User: What chemical problem does this site on bacterial hydroxyproline-2-epimerase pose for an 87-residue minibinder?

Target sequence: MAKHIFDCIDAHTCGNPVRLVRSGAPELIGENMMDKREHFIKDYYWILKSLMFEPRGHDLMSGGFLYQPKSDEFDVGILFIETSGCLPMCGHGTIGLVTIMIEEKLVIPKNKGMVILETPAGRVDAYFSVKNGKVSM

Starting binder: DELVRITDAELQALYEEDPDLWYLAMDARFRSPAPMEARIVLDDGELSLEVSPAYREIFDILRANPGETFDIDPENMTIEERLAALR

Structure prediction before any mutation:
């Protein structure tokens, strides 16, 4: 049987637990994050269960994957997961994932103080500031 | 790099025996003042979590003491401060 390994960073933002998948995300077919989300739901929902469901997670967690975006106008593509499903957009998830991706230097934004996200729901411009090495939004 | 395993069976057993302690174990990792590395492994049909040795020790102390309450504050204590308070 195949072995699957998901390297994650677990954290919280304003008391909201977030799990960012740093490596192990599935390869998804699609020219944009909307199409990639459809492929994930069709073939990879078992990954969402593996990462988010009790006893390894819980229904208050937000999670996400990072993908290469559809074009260079975006800094990164995001796919959101929660126990309720693979969502097209998630506000708490956006805050948590952006905080982690910037602090852990997983994404270097093209613009100072802003990261441009491609989400399944479309473009999101996330503004942040850095104070004493910590990100706030 | 030096992660240690917690099996899904161990996690599930804690949840079933003492859900409040299971929730405290989750808070101990998610509400920590610094992000915590986790690895989720599916191998031969079995799920497990791989965590730091310090977190594994917290988990072991909690599950060895069902029905107990613990005064640890994940948001304001480092993992080492939490271990010192539990030992």
């Amino acid at each position: 049987m195949a072995k699957h390994i998901f390297d994650c960073i677990d954290a919280h933002t304003c008391g909201n637990p977030v799990r960012l998948v740093r490596s192990g995300a599935p390869e998804l077919i699609g020219e944009n994050m909307m199409d990639k989300r459809e492929h994930f739901i069709k073939d990879y929902y078992w990954i969402l269960k593996s990462l988010m469901f009790e006893p390894r997670g819980h229904d208050l967690m937000s999670g996400g994957f990072l993908y290469q975006p559809k074009s260079d106008e975006f800094d990164v593509g995001i796919l959101f997961i929660e126990t309720s499903g693979c969502l097209p957009m998630c506000g708490h998830g956006t805050i948590g994932l952006v905080t982690i991706m910037i602090e852990e230097k997983l994404v270097i934004p093209k613009n100072k103080g802003m990261v441009i996200l491609e989400t399944p729901a479309g473009r999101v411009d996330a503004y942040f500031s850095v104070k004493n090495g910590k990100v706030s939004m | 790099d030096e992660l240690v395993r917690i099996t899904d069976a161990e996690l599930q057993a804690l949840y079933e025996e003492d859900p409040d302690l299971w929730y405290l174990a989750m808070d101990a990792r998610f509400r920590s003042p610094a992000p915590m590395e986790a690895r989720i492994v599916l191998d031969d049909g079995e799920l497990s979590l791989e965590v730091s040795p310090a977190y594994r020790e917290i988990f072991d102390i909690l599950r060895a003491n069902p029905g107990e309450t613990f005064d640890i504050d994940p948001e304001n204590m480092t993992i080492e401060e939490r271990l010192a308070a539990l030992r």

Advisor: The site combines an exposed strand edge, which offers backbone hydrogen bonds, with a surface that mixes greasy and charged side chains. The binder's second strand pairs with the target's strand from His4 to Asp10, while its first two helices lie against the loop from Glu54 to His58. All structures and binding effects here are computed predictions, not measurements.

User: Taking the starting binder as the template, how would D43S change engagement with the target?

Advisor: Predicted engagement is essentially unchanged, so the template stays. At the end of the pairing strand, serine rests against the target's Lys3 just as aspartate does, suggesting that the negative charge adds little. A hydrogen bond from the binder's Tyr15 to the target's Glu54 disappears without evident cost.

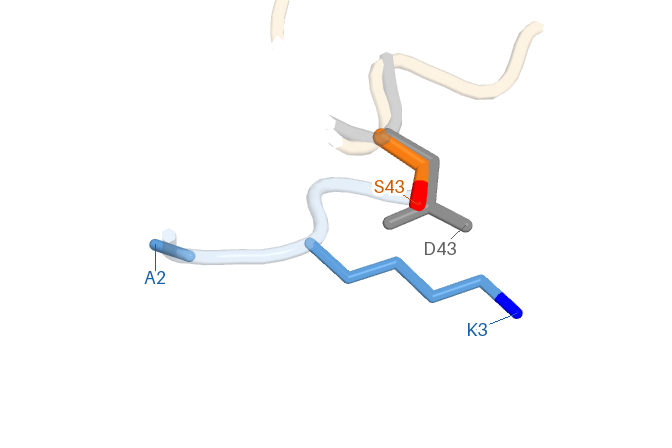
D43S beside the target's Ala2 and Lys3, with the old side chain gray, the new one orange and target residues blue. Here and below, any dashes link polar atoms that lie close in one sampled model; a bond that most other predictions lack is treated as absent in the text.

User: Can you help me understand the effect of R29D on recognition?

Advisor: Predicted recognition suffers badly, and the edit is dropped. Arg29, in the second helix, forms a salt bridge with the target's Asp10, though it also sits near the positive Arg19. Aspartate makes no lasting contact, and the binder's Trp22 and Phe30 lose hydrogen bonds to the target backbone. Repulsion from Asp10 is a likely cause.

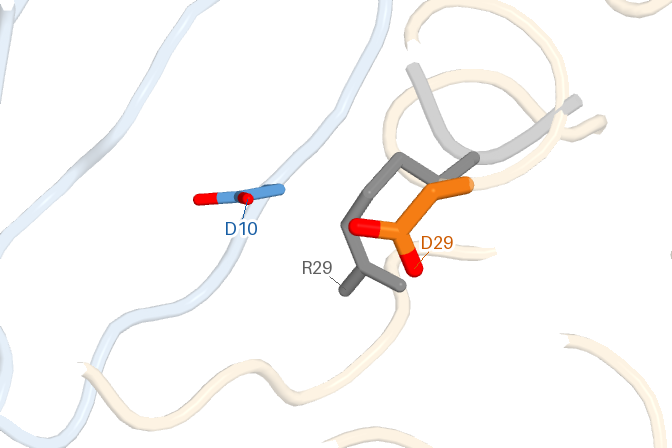
R29D with the target's Asp10.

User: Does D20E+S32A impair binding?

Advisor: No, it improves predicted binding, and this variant becomes the template. Position 20, in the second helix, has no persistent target contact with either side chain, and loop position 32 only grazes the target's His12 before and after. These contacts do not explain the gain, and neither edit can be credited alone.

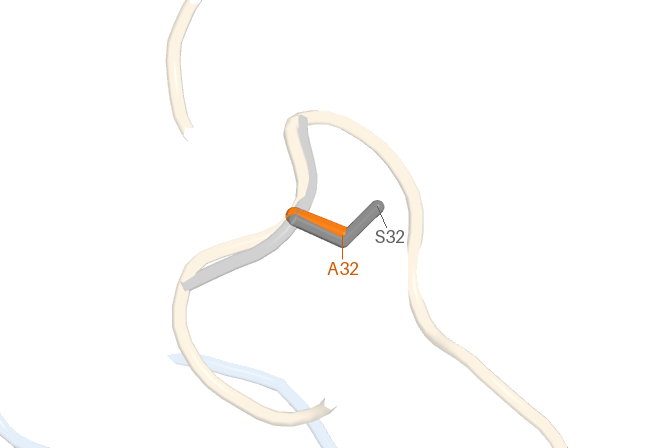
S32A, with no target residue near enough to be drawn.

User: What would P33A do to engagement?

Advisor: It weakens engagement in the model, so Pro33 stays. Both proline and alanine merely brush the target's Lys134. Proline may help by stiffening the loop that leads into the pairing strand, but the contacts offer no explanation.

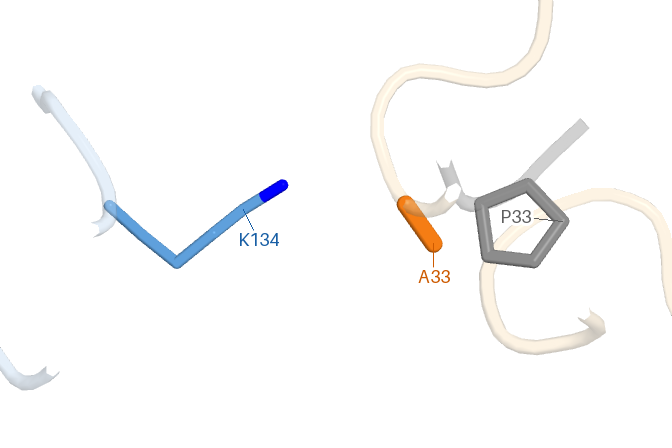
P33A with the target's Lys134.

User: How does L47M affect recognition?

Advisor: Recognition is predicted to suffer, and the template keeps leucine. From the third strand, either side chain lies against the target's Ser50 and Arg56. With methionine, however, the binder's Tyr15 and Trp22 lose their hydrogen bonds and Val41 leaves the target's Lys3. Branched leucine may brace this region better than a flexible chain.

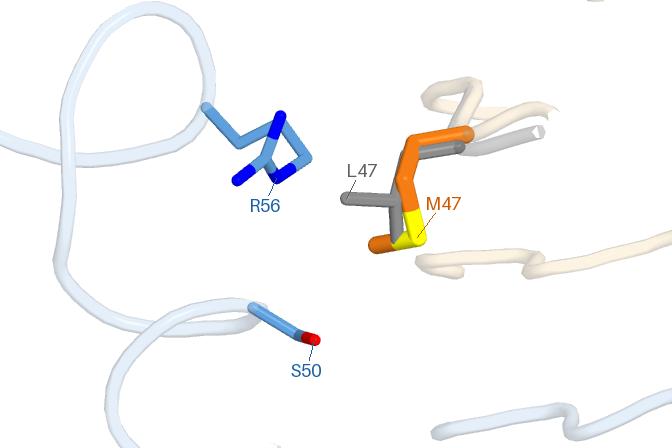
L47M with the target's Ser50 and Arg56.

User: Is binding impaired by F30T?

Advisor: Yes, predicted binding is severely impaired, and the edit is discarded. In the template, Phe30 ends the second helix and nestles among the target's Asp10, Pro17, Val18, Arg19 and Met61, while its backbone hydrogen-bonds to His12. Threonine loses that bond and only skims Asp10, Ala11 and His12. It is probably too short and polar to fill the space.

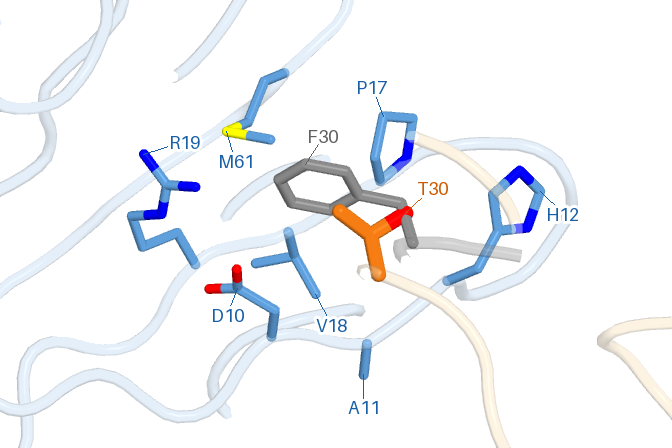
F30T with the target's Asp10, Ala11, His12, Pro17, Val18, Arg19 and Met61.

User: How would R31S alter engagement?

Advisor: Computed engagement weakens, so Arg31 is retained. This loop arginine leans on the target's His12 and hydrogen-bonds to the backbone of Gly15. Serine does neither, presumably for lack of reach. The binder's Phe30 and Pro35 find new contacts, but Tyr15 and Trp22 lose hydrogen bonds.

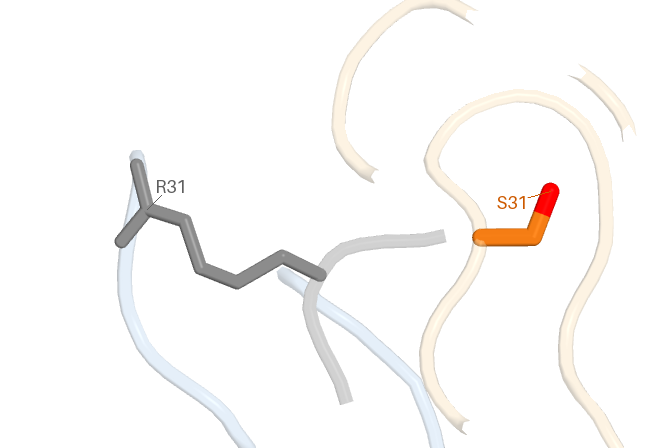
R31S, with the old binder laid onto the new pose and no target residue close enough to be drawn.

User: I wonder how F30Y+L47Y affects recognition.

Advisor: Predicted recognition suffers greatly, and neither edit is kept. The variant has no reliable modelled placement, so its contacts cannot be read. Tyrosine adds a hydroxyl where Phe30 meets the target's Pro17 and Met61, and bulk where Leu47 meets Ser50 and Arg56. Either could crowd the interface.

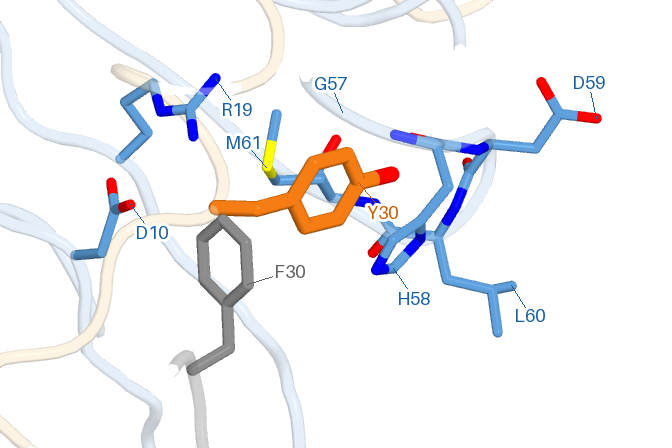
F30Y, with the variant laid onto the earlier design's pose, among the target's Asp10, Arg19, Gly57, His58, Asp59, Leu60 and Met61.

User: Does W22I+L42K impair binding?

Advisor: Yes, binding is predicted to weaken, and the template stands. Trp22, in the second helix, covers the target's Glu54, Pro55 and His58 and hydrogen-bonds to the Pro55 backbone. Isoleucine, lacking the broad ring and its NH, scarcely reaches Pro55. On the pairing strand, Lys42 keeps leucine's backbone bond to the target's His4 and its contact with Trp46, but no longer nestles against His4. Either loss could be responsible.

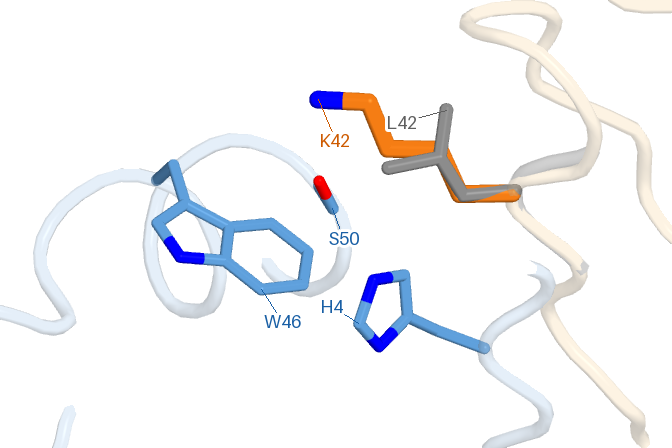
L42K with the target's His4, Trp46 and Ser50.

User: How would engagement change with F30M?

Advisor: It weakens in the prediction, though less than with threonine, and Phe30 stays. Methionine preserves the backbone bond to the target's His12 and the contacts with Asp10, Pro17 and Met61, but gives up Val18 and Arg19. A long greasy chain seems a partial substitute for the flat ring.

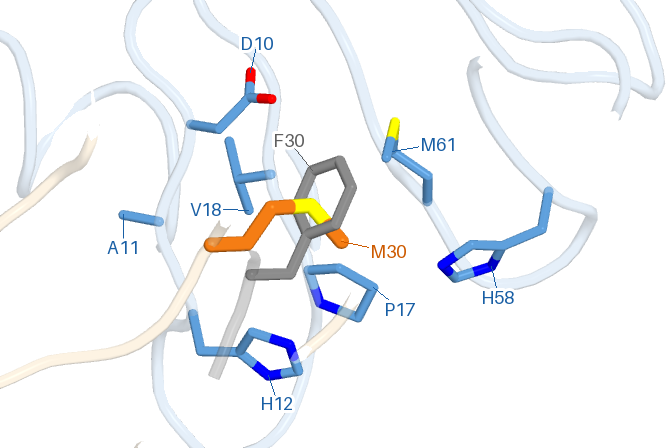
F30M with the target's Asp10, Ala11, His12, Pro17, Val18, His58 and Met61.

User: What effect does R39H have on recognition?

Advisor: Modelled recognition falls sharply, so the edit is set aside. Arg39, on the pairing strand, lies against the target's Ile5 and forms a salt bridge with Asp7. Histidine touches both, but it is shorter and mostly uncharged, and the bridge is gone. That loss probably accounts for much of the drop.

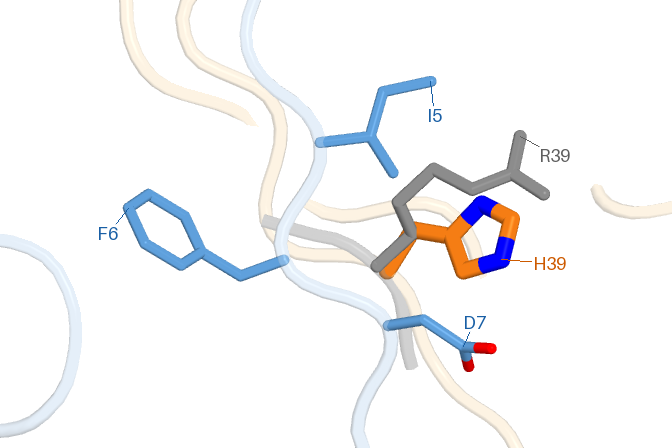
R39H with the target's Ile5, Phe6 and Asp7.

User: Would R39K+E75W impair binding?

Advisor: Yes, predicted binding is much weaker, and the template is unchanged. Lysine touches the target's Ile5 and Asp7 but forms no salt bridge despite its charge. In a binder loop, Trp75 settles against the target's His12 and Gly15, where glutamate only grazes His12. The result fits a need for arginine's reach and geometry, although the tryptophan may share the blame.

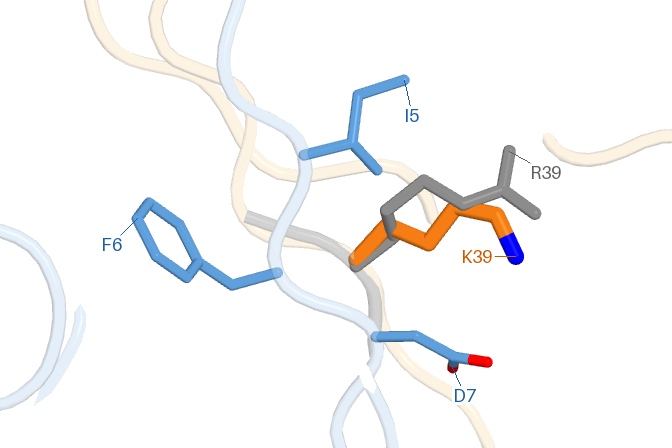
R39K with the target's Ile5, Phe6 and Asp7.

User: How would E37W+I40W change engagement?

Advisor: It greatly weakens predicted engagement, and both edits are dropped. The model cannot place this variant with confidence. On the template's pairing strand, Glu37 forms a salt bridge with the target's Arg22, and Ile40 tucks against Phe6, Arg19 and Leu51. Tryptophan removes the charge at the first position and may overfill the second, but the effects cannot be separated.

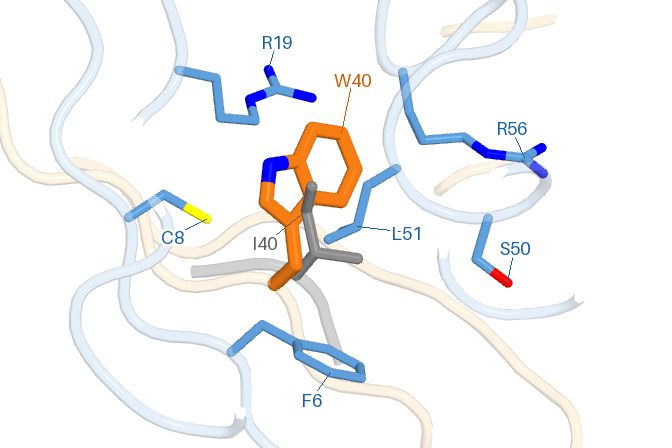
I40W with the target's Phe6, Cys8, Arg19, Ser50, Leu51 and Arg56.

User: Can you explain what L11N+M36R does to recognition?

Advisor: Recognition is expected to suffer heavily, so neither edit is carried forward. In the first helix, Asn11 keeps leucine's contact with the target's Pro55 and adds a hydrogen bond to its backbone, while the binder's Trp22 loses its own bond there and leaves His58. Arg36 retains methionine's backbone pairing with the target's Asp10. Asparagine may compete with Trp22, though the arginine could also be at fault.

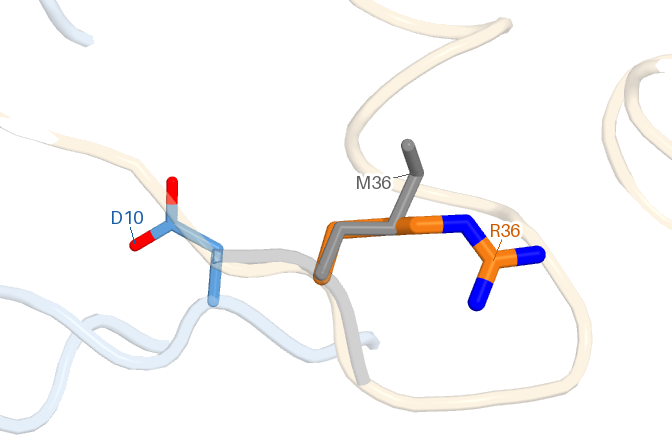
M36R with the target's Asp10.

User: Does L11A impair binding?

Advisor: No, predicted binding is left intact, though without a gain the template keeps leucine. Alanine still touches the target's Pro55. The binder's Tyr15 leaves the target's Glu54, while Phe30 gains contact with His58 and Ile40 with Arg56. Leucine's full bulk appears unnecessary.

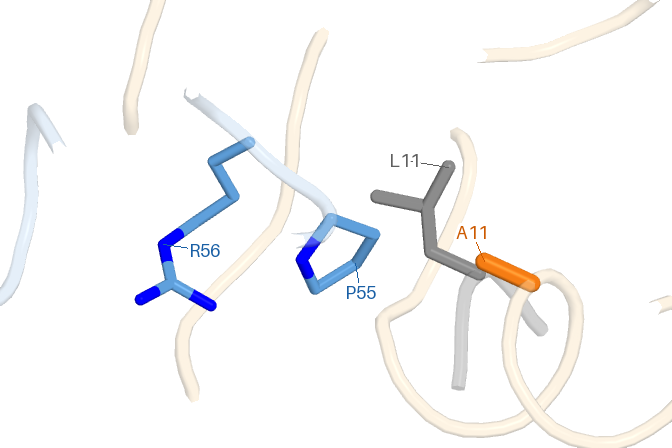
L11A with the target's Pro55 and Arg56.

User: And how would L11R change engagement?

Advisor: Computed engagement weakens greatly, and the edit is discarded. Arginine meets the target's Phe53 instead of Pro55, and the binder's Asp8 loses both its contact with Pro55 and its salt bridge to Arg56. Since alanine is tolerated, the likely trouble is a long, positive side chain disturbing that neighbouring pair.

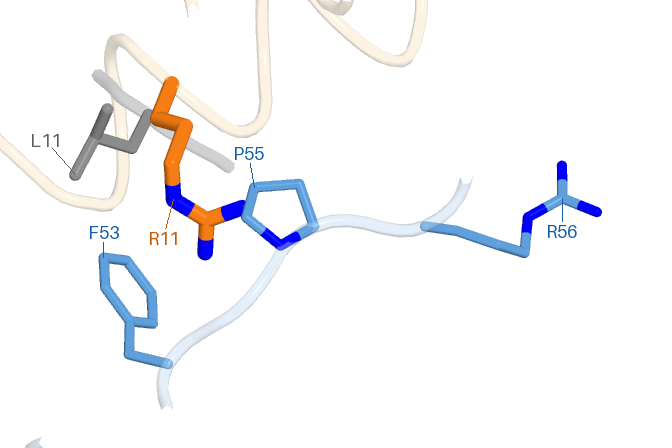
L11R with the target's Phe53, Pro55 and Arg56.

User: What happens to recognition with A34G+M36L?

Advisor: It suffers severely in the prediction, so the template stays. Loop residue Ala34 has no lasting target contact, and glycine only brushes the target's Lys134. Leu36 keeps the backbone bond to Asp10. Between them, the binder's Pro35 shifts from the target's Ala11 to Ile9 and Glu104. Glycine may loosen the loop, or leucine may sit differently, but neither edit is isolated.

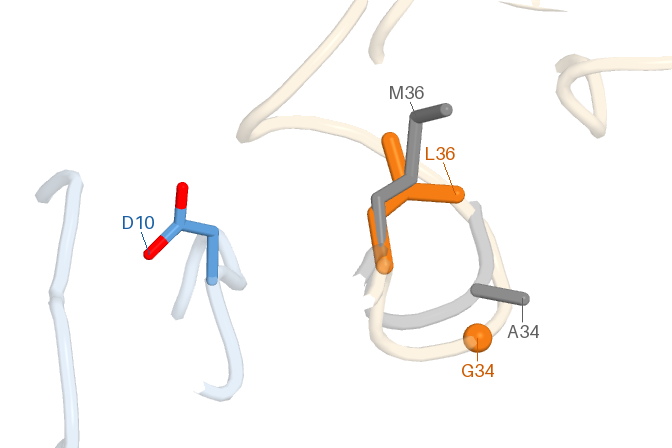
M36L and A34G with the target's Asp10.

User: Does Y23G impair binding?

Advisor: No, predicted binding is about the same, and the template retains tyrosine. Tyr23, in the second helix, only skims the target's Leu60, so glycine probably has little to lose. The backbone of the binder's Ala32 takes over from Phe30 in hydrogen-bonding to the target's His12.

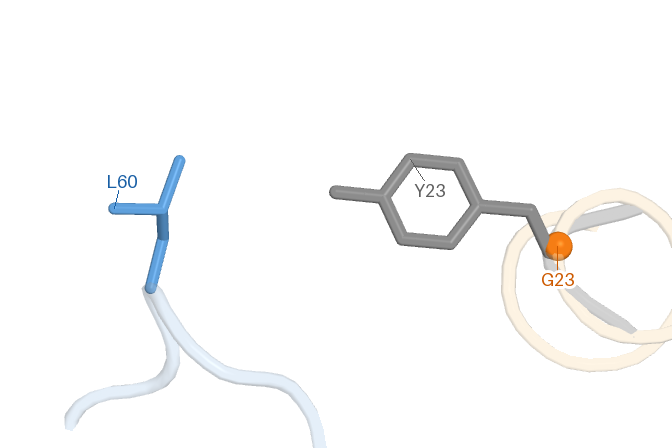
Y23G with the target's Leu60.

User: How would R29Q change engagement?

Advisor: It strengthens predicted engagement, and this variant becomes the template. Glutamine replaces the salt bridge to the target's Asp10 with a hydrogen bond and close contact, and removes the positive charge near Arg19. The binder's Arg39 and Ile40 also gain contacts with the target's Asp7 and Arg56, respectively. Considering R29D too, a neutral donor seems to suit a spot where either charge has a like-charged neighbour.

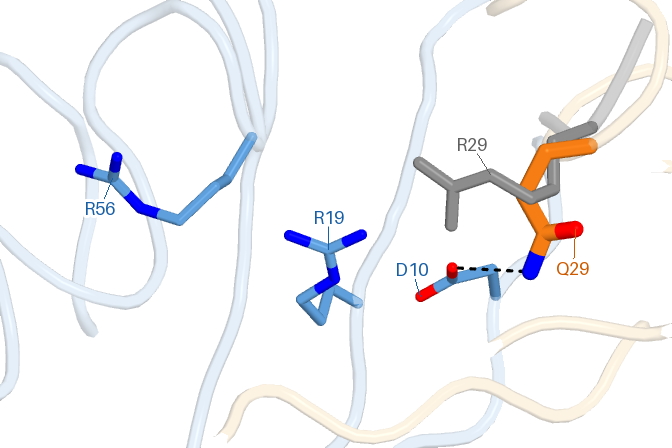
R29Q with the target's Asp10, Arg19 and Arg56.

User: Which design comes out best overall?

Advisor: The one carrying D20E+R29Q+S32A. Its predicted binding is far better than the starting binder's, and its interface is modelled with confidence.

Final binder: DELVRITDAELQALYEEDPELWYLAMDAQFRAPAPMEARIVLDDGELSLEVSPAYREIFDILRANPGETFDIDPENMTIEERLAALR

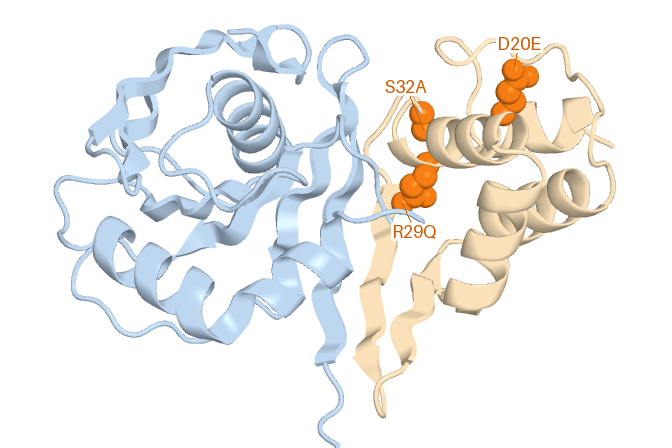
The whole final complex, with the target pale blue, the binder pale orange and side chains that differ from the start as orange spheres.

User: So what does this target want from a binder?

Advisor: The predictions favor a strand whose positions 36, 38, 40 and 42 pair with the backbone of the target's Asp10, Cys8, Phe6 and His4. The clearest side-chain preferences in the binder are arginine at 39 for the target's Asp7, phenylalanine at 30 against Pro17 and Met61, and neutral glutamine at 29 between Asp10 and Arg19. Binder residues Arg31, Pro33 and Leu47 are also worth keeping, as are Glu20 and Ala32, whose joint benefit is unexplained.

The binder's Trp22, Ala34, Met36, Glu37, Ile40 and Leu42 are sensible to retain, although that evidence comes only from paired edits. Binder positions 23 and 43 tolerate smaller residues, and 11 accepts leucine or alanine. The predictions argue against an acid at 29, arginine at 11, a small polar residue at 30, and losing the salt bridge from 39.